# Nanobody replacements against a Rikenellaceae DUF1573 domain-containing protein

Target, a DUF1573 domain-containing protein from Rikenellaceae: MMKFEQTSSDFGEVAQGEKVVLFYTFENAGGSDLVIYEAIPSCGCTSPKFDESPVKPGEKRTVEVTFDSDGWSGKQQKSITFKTNGVPDYTTILLSGTVN

Starting nanobody (numbered sequentially along the chain): QVQLQESGGGLVQPGGSLRLSCAASGSISSDNAMGWYRQVPGKERELVATIVGDGAELFADSARGRFTISRGNAKNTVYLQMNNLKPEDTAVYYCWSGPERVYRRRTWGQGTQVTVSS

Predicted starting complex, target first:
């Protein structure tokens, strides 16, 4: 079970063209190795970086999420969905904020 | 204002090891993320490793299994132990620190050169 400490984060206000980076920490709360098959962002402006190796039971890891605000304005909500061998097999995290 | 100073870079033969250190001047929160990026001239900086406030880690594929990251007891120092170095690890290694959220405010060091060459 892929269990995030927080499933959403507010990056506040950023100037257009700035890159926003956030870290989302999760734990394998299950009893067997967690395998992440893919991470599916809601748009190409959002890029996850994560360690693809199996996650042992009880192990914590962090995901680096970058949002490139170039070409966007106003209020934003973006998501990344992880497909795993866990239950549930899909887990979604959100980032939101405003591009000025 | 926090300033970061890297040390421990240098020239090493393939298969060798180096330990990079990064010390913050001033007080940083134990909740800050710290980590390392590297840059080959003419390319963008790329992730090497990150450690966040509760000790959770992130490694790039190129570093996994060869590098380890840790923080000092006082939480104002981060270390990168690099083992089994390869020529493709040659780069300027930058330390960074910042809040886990809103990364654009993180502080960067000036960089330390690592050269892996026979």
């Amino acid at each position: 079970m892929m269990k995030f400490e927080q499933t959403s984060s507010d990056f506040g206000e950023v100037a257009q063209g700035e890159k926003v980076v956030l870290f989302y920490t999760f734990e394998n709360a299950g009893g067997s190795d967690l395998v992440i098959y893919e991470a599916i962002p809601s748009c190409g402006c959002t890029s996850p970086k994560f360690d693809e190796s199996p996650v042992k039971p009880g192990e914590k890891r962090t995901v680096e999420v970058t949002f490139d605000s170039d070409g966007w304005s106003g209020k934003q909500q973006k998501s990344i969905t992880f497909k795993t061998n866990g239950v549930p097999d899909y887990t979604t995290i959100l980032l939101s904020g405003t591009v000025n | 204002q926090v300033q970061l100073q890297e040390s421990g870079g240098g020239l090493v033969q393939p298969g060798g090891s180096l330990r990079l250190s990064c010390a913050a001047s001033g007080s940083i929160s134990s909740d800050n993320a710290m980590g390392w990026y590297r840059q080959v001239p003419g390319k963008e900086r790329e992730l090497v490793a990150t450690i966040v406030g509760d000790g959770a880690e992130l490694f790039a594929d190129s570093a996994r299994g060869r590098f380890t990251i840790s923080r000092g007891n006082a939480k104002n120092t981060v270390y990168l132990q690099m083992n089994n170095l390869k020529p493709e690890d040659t780069a300027v290694y930058y330390c960074w620190s910042g809040p886990e959220r809103v990364y654009r405010r993180r502080t960067w060091g000036q960089g330390t050169q690592v050269t892996v060459s026979s």

Every structure and binding outcome described here is a computational prediction, not a measurement.

## CDR2 and the CDR3 backbone

In terms of predicted binding, V52T with V102G is a large step backward from the starting design. In that design, CDR2 residue Val52 lies against target Phe23 and Thr62, while CDR3 residue Val102 touches target Phe11 and forms a backbone hydrogen bond with target Val21. The variant has no reliable binding pose. Both replacements reduce hydrophobic surface, but their effects cannot be separated.

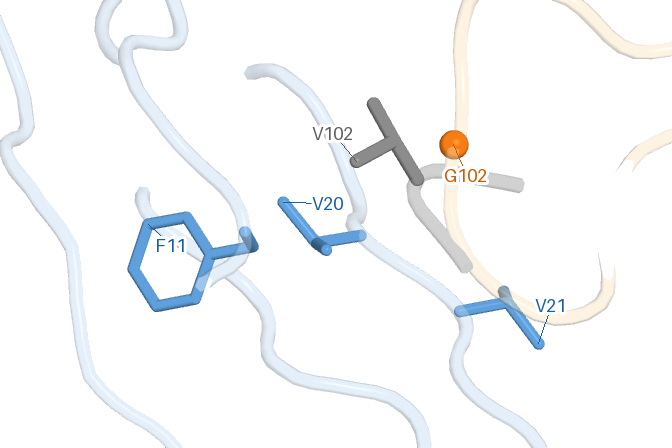
V102G near target Phe11, Val20 and Val21, overlaid on the earlier pose, with the old side chain gray, the new one orange and target residues blue. Throughout, dashed lines are the polar contacts of just the one model drawn; the text counts only contacts that most of the models share.

Looking at A56G, V102G and Y103P, the predicted binding verdict is favorable, and all three enter the current lead. Gly102 keeps the backbone bond to target Val21, so glycine is workable here. Pro103, which has no amide hydrogen, gives up the backbone bond that Tyr103 made to that valine and rests against target Val14 and Glu18. Binder Arg104 now covers target Val21.

In CDR2, Gly56 only grazes the target, whereas alanine contacted its Thr25, Lys60 and Arg61. The framework Tyr37 hydrogen bond to target Glu64 also disappears, as does an unfavorable approach of binder Asp61 to target Glu52. A flexible glycine beside a rigid proline may seat CDR3 better, although no replacement is tested alone.

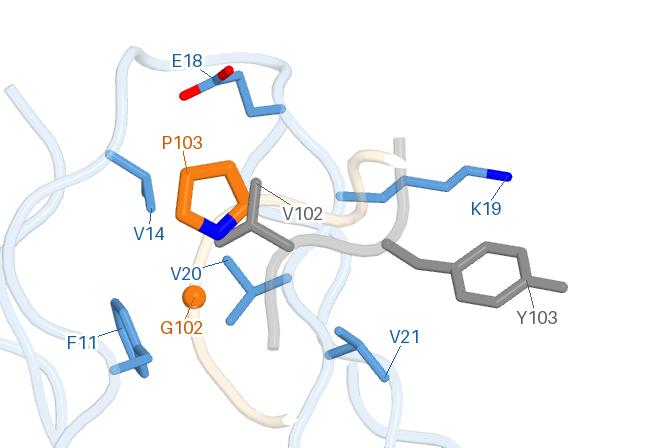
Y103P and V102G near target Phe11, Val14, Glu18 and Val21, with the old binder overlaid on the new pose.

Should R104K and R106K be made, recognition of the target is predicted to continue essentially unaltered, so the current lead stays. In CDR3, Lys104 keeps the arginine's backbone bond to target Lys19 and its contact with Val21, and adds a hydrogen bond to Thr66. Lys106 loses the salt bridge to target Glu64. The changes may offset each other, or both may be minor.

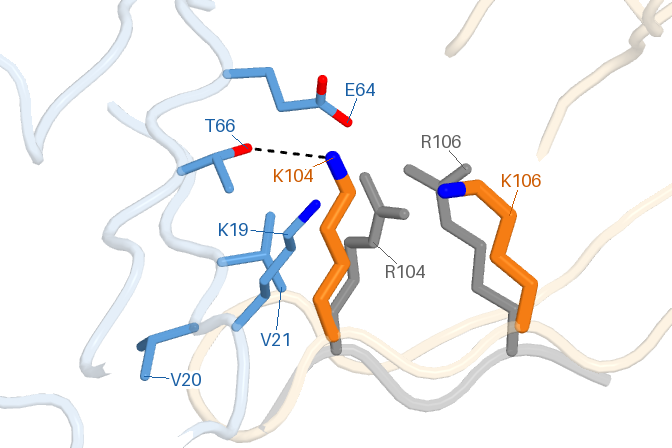
R104K and R106K with target Lys19, Val20, Val21, Glu64 and Thr66.

With D54G, G56D and L58F, predicted binding weakens sharply, and no dependable pose emerges. In the current lead's CDR2, Asp54 hydrogen bonds to target Thr25 while sitting near the like-charged Glu5, Gly56 skims Thr25 and Thr62, and Leu58 contacts Lys49 and Phe50. Larger side chains at 56 and 58 could crowd the target's strands.

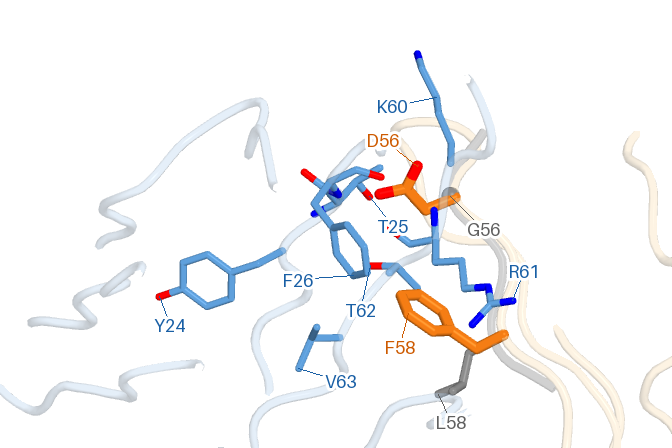
L58F and G56D overlaid on the earlier pose, near target Thr25, Lys60, Arg61 and Thr62.

## CDR3 along the target strand at Val21

In terms of predicted binding, the combination of E57Y, G102Y and R105K falls far behind the current lead. Tyr57 preserves the backbone bond to target Thr62. Tyr102, however, loses the one to target Val21 and makes only glancing contacts, and Lys105 fails to keep the arginine's salt bridge to target Glu18. Binder Arg101 also leaves target Leu22. The aromatic ring at 102 may displace CDR3, and the restored bond from binder Tyr37 to target Glu64 evidently does not compensate.

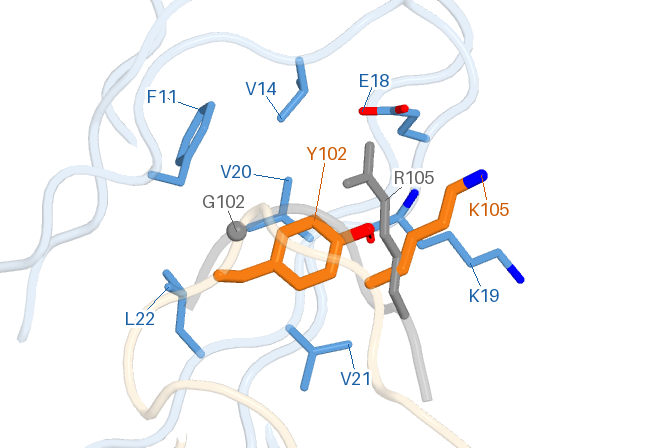
G102Y and R105K near target Phe11, Val14, Glu18, Val21 and Leu22.

Looking at P103G, R104Y and R105K, the computed binding verdict is strongly unfavorable. The variant cannot be placed on the target with confidence. It removes the proline ring that meets target Val14, the arginine that lies along target Lys19 and Val21, and the one paired with target Glu18. Consecutive glycines at 102 and 103 may also leave the loop too mobile.

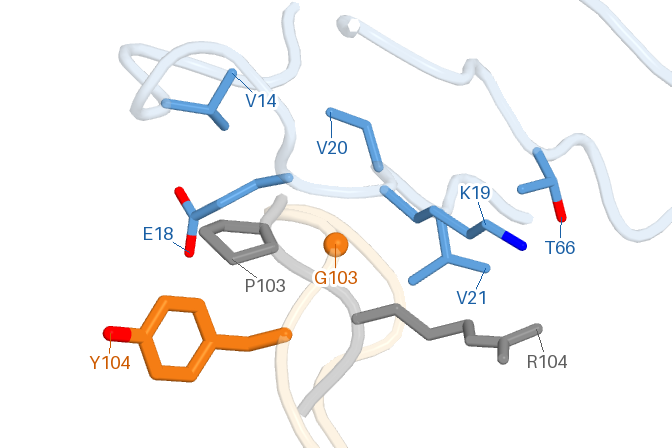
R104Y and P103G overlaid on the earlier pose, near target Val14, Glu18, Lys19 and Val21.

Should E100F and G102L be made, recognition of the target is expected to deteriorate severely. In the current lead, Glu100 only brushes target Val21, Leu22 and Phe23, while Gly102 bonds to the Val21 backbone. The variant yields no credible pose. Two bulky side chains might keep CDR3 from approaching this strand closely enough for backbone pairing.

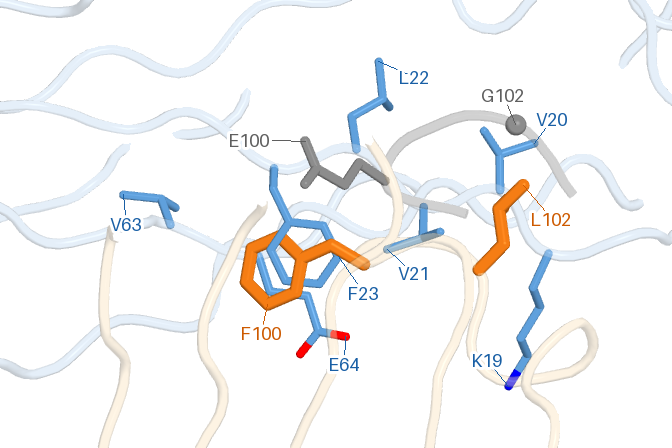
G102L and E100F overlaid on the earlier pose, near target Val21, Leu22 and Phe23.

With L58E and G102V, modelled binding weakens greatly, and the pose is again unresolved. Glutamate puts a charge where binder Leu58 met target Lys49 and Phe50, near the acidic Asp51. Valine at 102 was accommodated in the starting design, so if it contributes to this loss, the likely reason is its new setting beside Pro103.

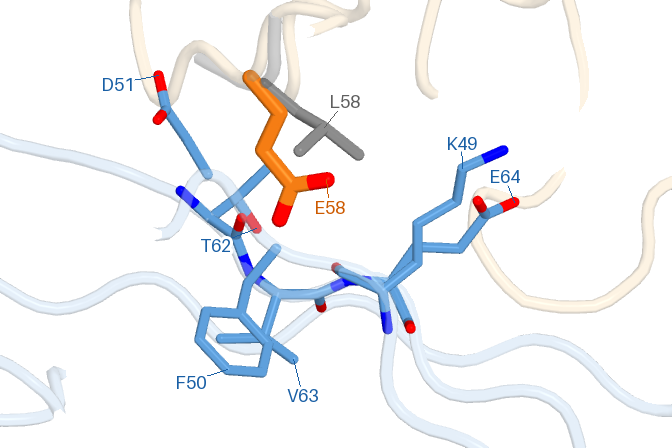
L58E overlaid on the earlier pose, near target Lys49, Phe50 and Asp51.

In terms of predicted binding, the set D54Q, G102E and P103N is a major setback, with no trustworthy pose. Gln54 removes the charge near target Glu5, but also replaces the side chain bonded to target Thr25. In CDR3, polar residues take over from the glycine at target Val21 and the proline at target Val14, and plausibly suit these nonpolar neighbors poorly.

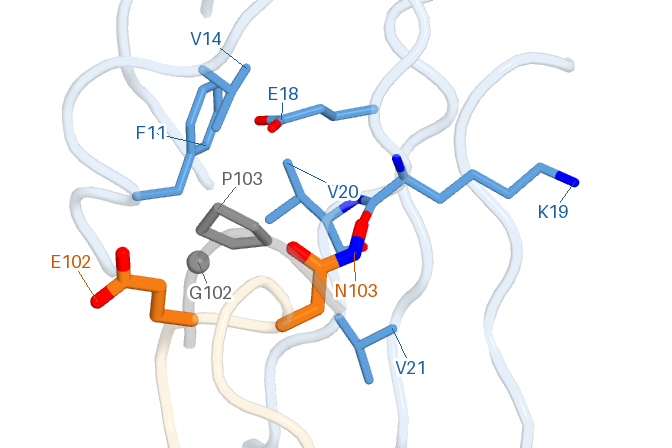
P103N and G102E near target Phe11, Val14, Glu18 and Val21.

## Around target Phe23

Looking at V52T, E100Q and G102T, the predicted verdict on binding is heavily unfavorable. Thr52 retains the valine's contacts and adds a hydrogen bond to target Thr25, while Gln100 gains backbone bonding and side-chain contact with target Phe23. Further along CDR3, Thr102 loses the backbone bond to target Val21, and Arg104 loses its hold on target Lys19 and Val21. This unpairing, perhaps caused by the branched threonine at 102, appears to outweigh the gains.

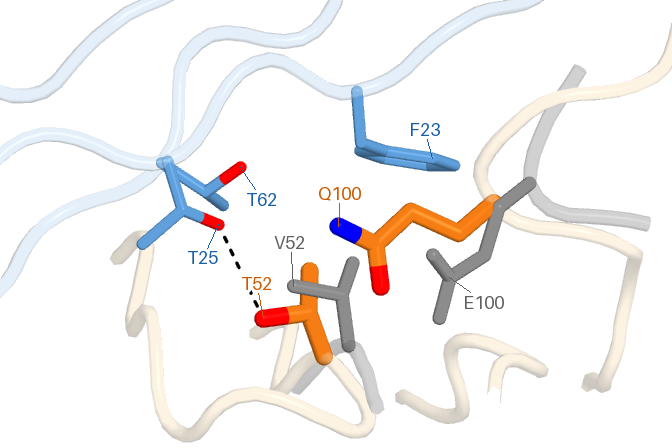
V52T and E100Q with target Phe23, Thr25 and Thr62.

Should E57T and E100L be made, recognition of the target is predicted to improve, and both are carried into the current lead. Thr57 keeps the backbone bond to target Thr62. Where Glu100 made only marginal contact, Leu100 lies against target Phe23 and bonds to its backbone, with no contacts lost elsewhere. Leucine is a natural partner for an aromatic ring, though removing two negative charges against an acidic target could also contribute.

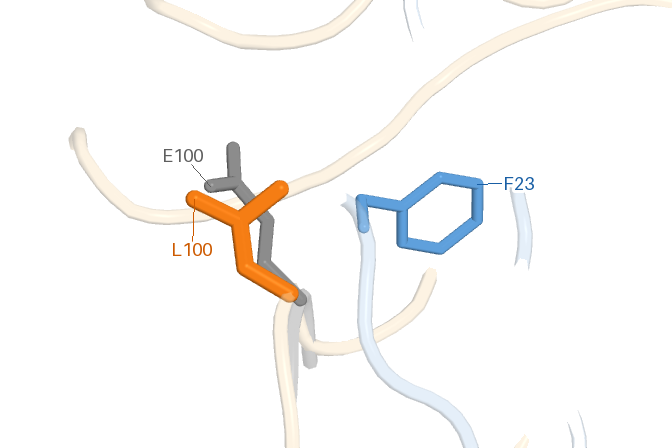
E100L beside target Phe23.

With A33V and V52T, predicted binding holds roughly steady, and neither is adopted here. CDR1 residue Val33 contacts target Phe23 as alanine did. Thr52 trades its contact with that ring for a hydrogen bond to target Thr25, and binder Asp54 gains a hydrogen bond with target Lys60. Binder Thr50 and Leu100 both lose contact with the ring, which may cancel the polar gains.

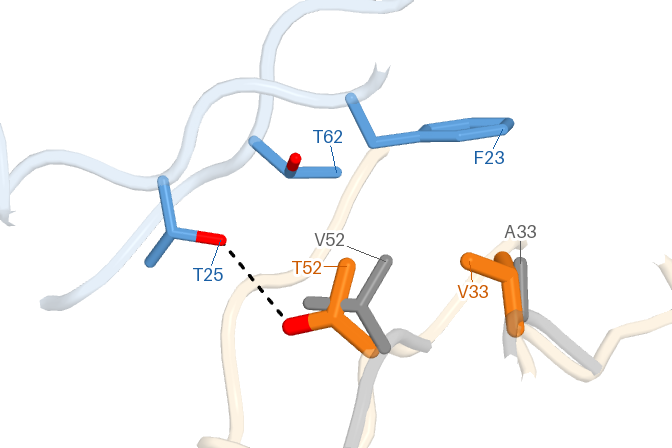
V52T and A33V with target Phe23, Thr25 and Thr62.

## The flanks at target Glu5, Phe11 and Val14

In terms of predicted binding, V52T with D54S and R101V is an improvement over the current lead, and all three are retained. Asp54 has no persistent contact by this stage, whereas Ser54 hydrogen bonds to target Glu5 and Lys60. A neutral hydroxyl can donate to a carboxylate that aspartate would repel. Val101 gives up the arginine's bond to the target Asp10 backbone, but adds hydrophobic contact with Phe11 while keeping Leu22. Thr52 touches only target Thr62, so the other two replacements are the likelier, though unproven, sources of the gain.

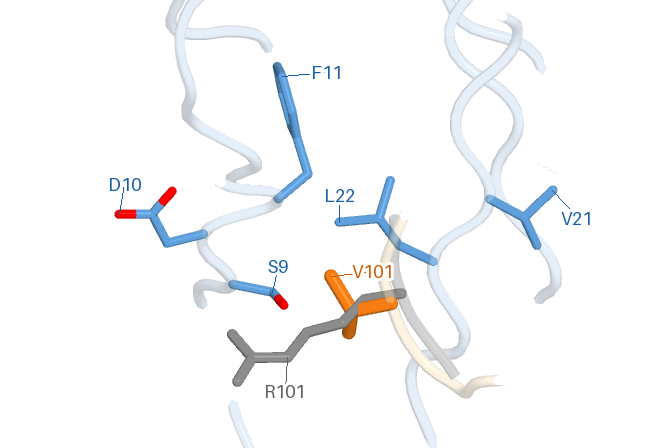
R101V near target Asp10, Phe11 and Leu22.

Looking at L100Q, G102A and P103R, the modelled binding verdict is decidedly unfavorable. Gln100 and Ala102 preserve the backbone bonds to target Phe23 and Val21. Arg103 still touches target Val14 and reaches the Glu13 backbone, but lacks the proline's contact with Glu18. Binder Arg104 again detaches from target Lys19 and Val21, suggesting that the glycine–proline pair helps position the residue that follows it.

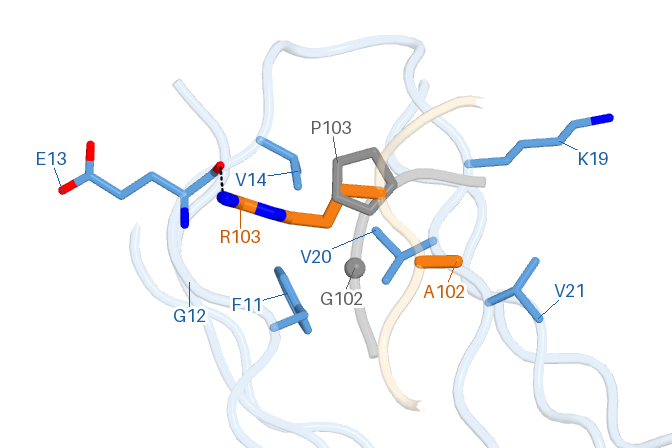
P103R and G102A near target Glu13, Val14, Lys19 and Val21.

## CDR1, CDR2 and the neighboring CDR3 contacts

Should S29F and A33V be made, recognition of the target is expected to stay about the same, leaving the current lead in place. Neither serine nor phenylalanine at CDR1 position 29 engages the target consistently. Val33 keeps the contact with target Phe23, while binder Leu100 loses it, as in the earlier A33V variant. The two side chains may compete for the ring.

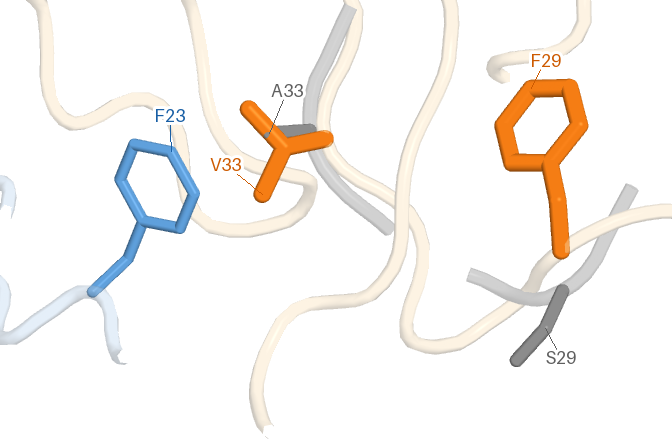
A33V and S29F, shown with target Phe23.

With T57I, L58Y and F59A, computed binding weakens drastically, and no convincing pose remains. In the current lead, Thr57 pairs with the backbone of target Lys60 and Thr62, Leu58 lies against Lys49, Phe50 and Asp51, and Phe59 just reaches Asp51. Every variant that replaces Leu58 has fared badly, consistent with a need for an aliphatic side chain, although other replacements were always present.

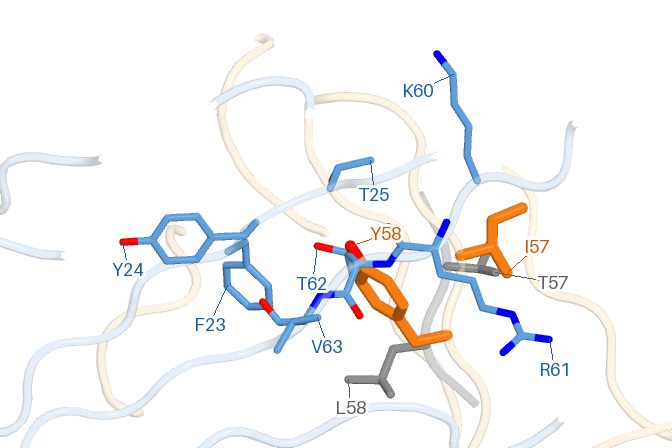
L58Y and T57I overlaid on the earlier pose, near target Thr25, Lys60, Arg61 and Thr62.

In terms of predicted binding, the combination of T50V, F59P and R105F is a large step down. Val50 keeps the contact with target Phe23, Pro59 meets target Asp51 more fully than phenylalanine did, and position 105 has no lasting contact before or after. The losses lie elsewhere: framework Arg64 drops its hydrogen bond to target Ser53, and binder Pro103 leaves target Val14 and Glu18. The local contacts do not explain the decline.

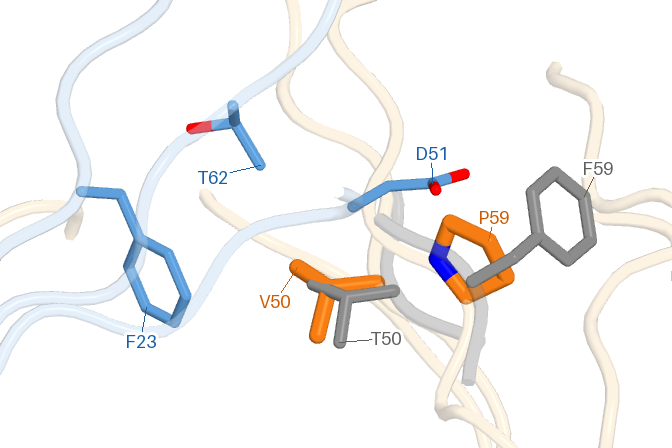
T50V and F59P with target Phe23, Asp51 and Thr62.

Looking at T57N, L100S and P103D, the predicted binding verdict is very unfavorable, and the variant's placement is uncertain. Asn57 alters a residue paired with the target backbone, and Ser100 offers little surface to target Phe23. Asp103 replaces the proline against target Val14 and Glu18, where its negative charge could be repelled.

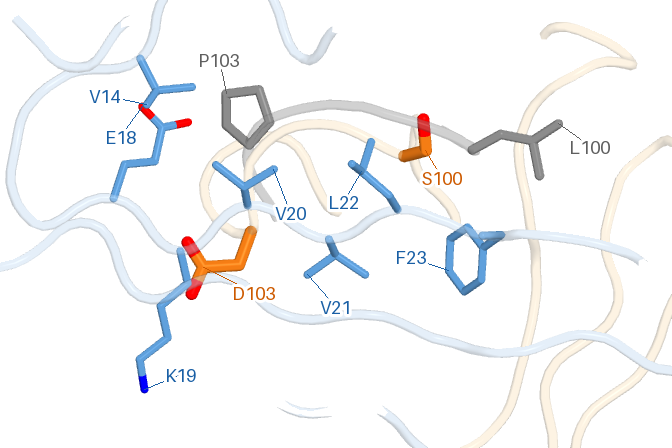
L100S and P103D near target Val14, Glu18, Val21 and Phe23.

Should G56Y, V101Q and R106M be made, recognition of the target is predicted to deteriorate markedly, with no well-defined pose. Tyr56 adds bulk where glycine skims target Thr25 and Lys60 through Thr62. Gln101 puts a polar group where valine met target Phe11 and Leu22, and Met106 cannot form the salt bridge to target Glu64. Any of these could contribute.

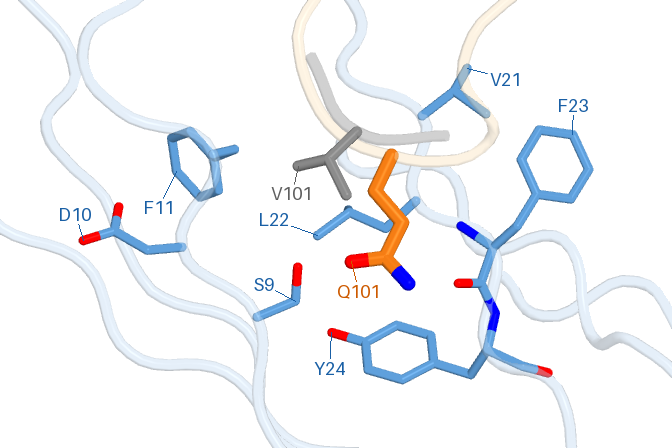
V101Q overlaid on the earlier pose, near target Asp10, Phe11 and Leu22.

## The assembled interface

The best design carries V52T, D54S, A56G, E57T, E100L, R101V, V102G and Y103P. It is predicted to bind far better than the starting nanobody, and its interface is modelled with confidence.

Final nanobody: QVQLQESGGGLVQPGGSLRLSCAASGSISSDNAMGWYRQVPGKERELVATITGSGGTLFADSARGRFTISRGNAKNTVYLQMNNLKPEDTAVYYCWSGPLVGPRRRTWGQGTQVTVSS

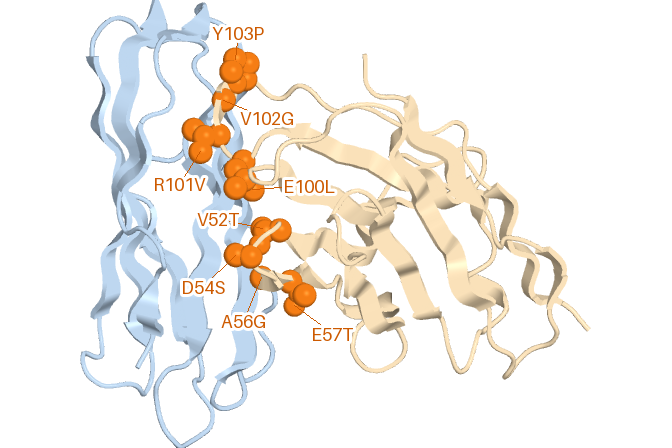
The final complex, with the target pale blue, the binder pale orange and side chains that differ from the start as orange spheres.

The predictions favor backbone pairing along two target strands: binder Leu100, Gly102 and Arg104 with target Phe23, Val21 and Lys19, and binder Thr57 with target Lys60 and Thr62. Glycine at 102 followed by proline at 103 appears to support the CDR3 pairing. Position 104 tolerates arginine or lysine.

Nonpolar side chains of moderate size are favored around this pairing: Leu100 at target Phe23, Val101 at target Phe11 and Leu22, and Leu58 at target Phe50. Binder Ala33, Thr50 and Trp96 also surround target Phe23, and enlarging position 33 brings no predicted benefit. For the target's acidic residues, the models favor a neutral donor at 54 facing Glu5 and framework Arg64 facing Asp51. The salt bridge from binder Arg106 to target Glu64 appears less essential.

The predictions disfavor variants that enlarge Gly56 or Gly102, replace Pro103, or put aromatic or acidic residues at 58. Because replacements always came in groups, these preferences are inferences from combinations. Most broadly, the modelled interface gains little from new side-chain contacts when they come at the cost of CDR3 backbone pairing.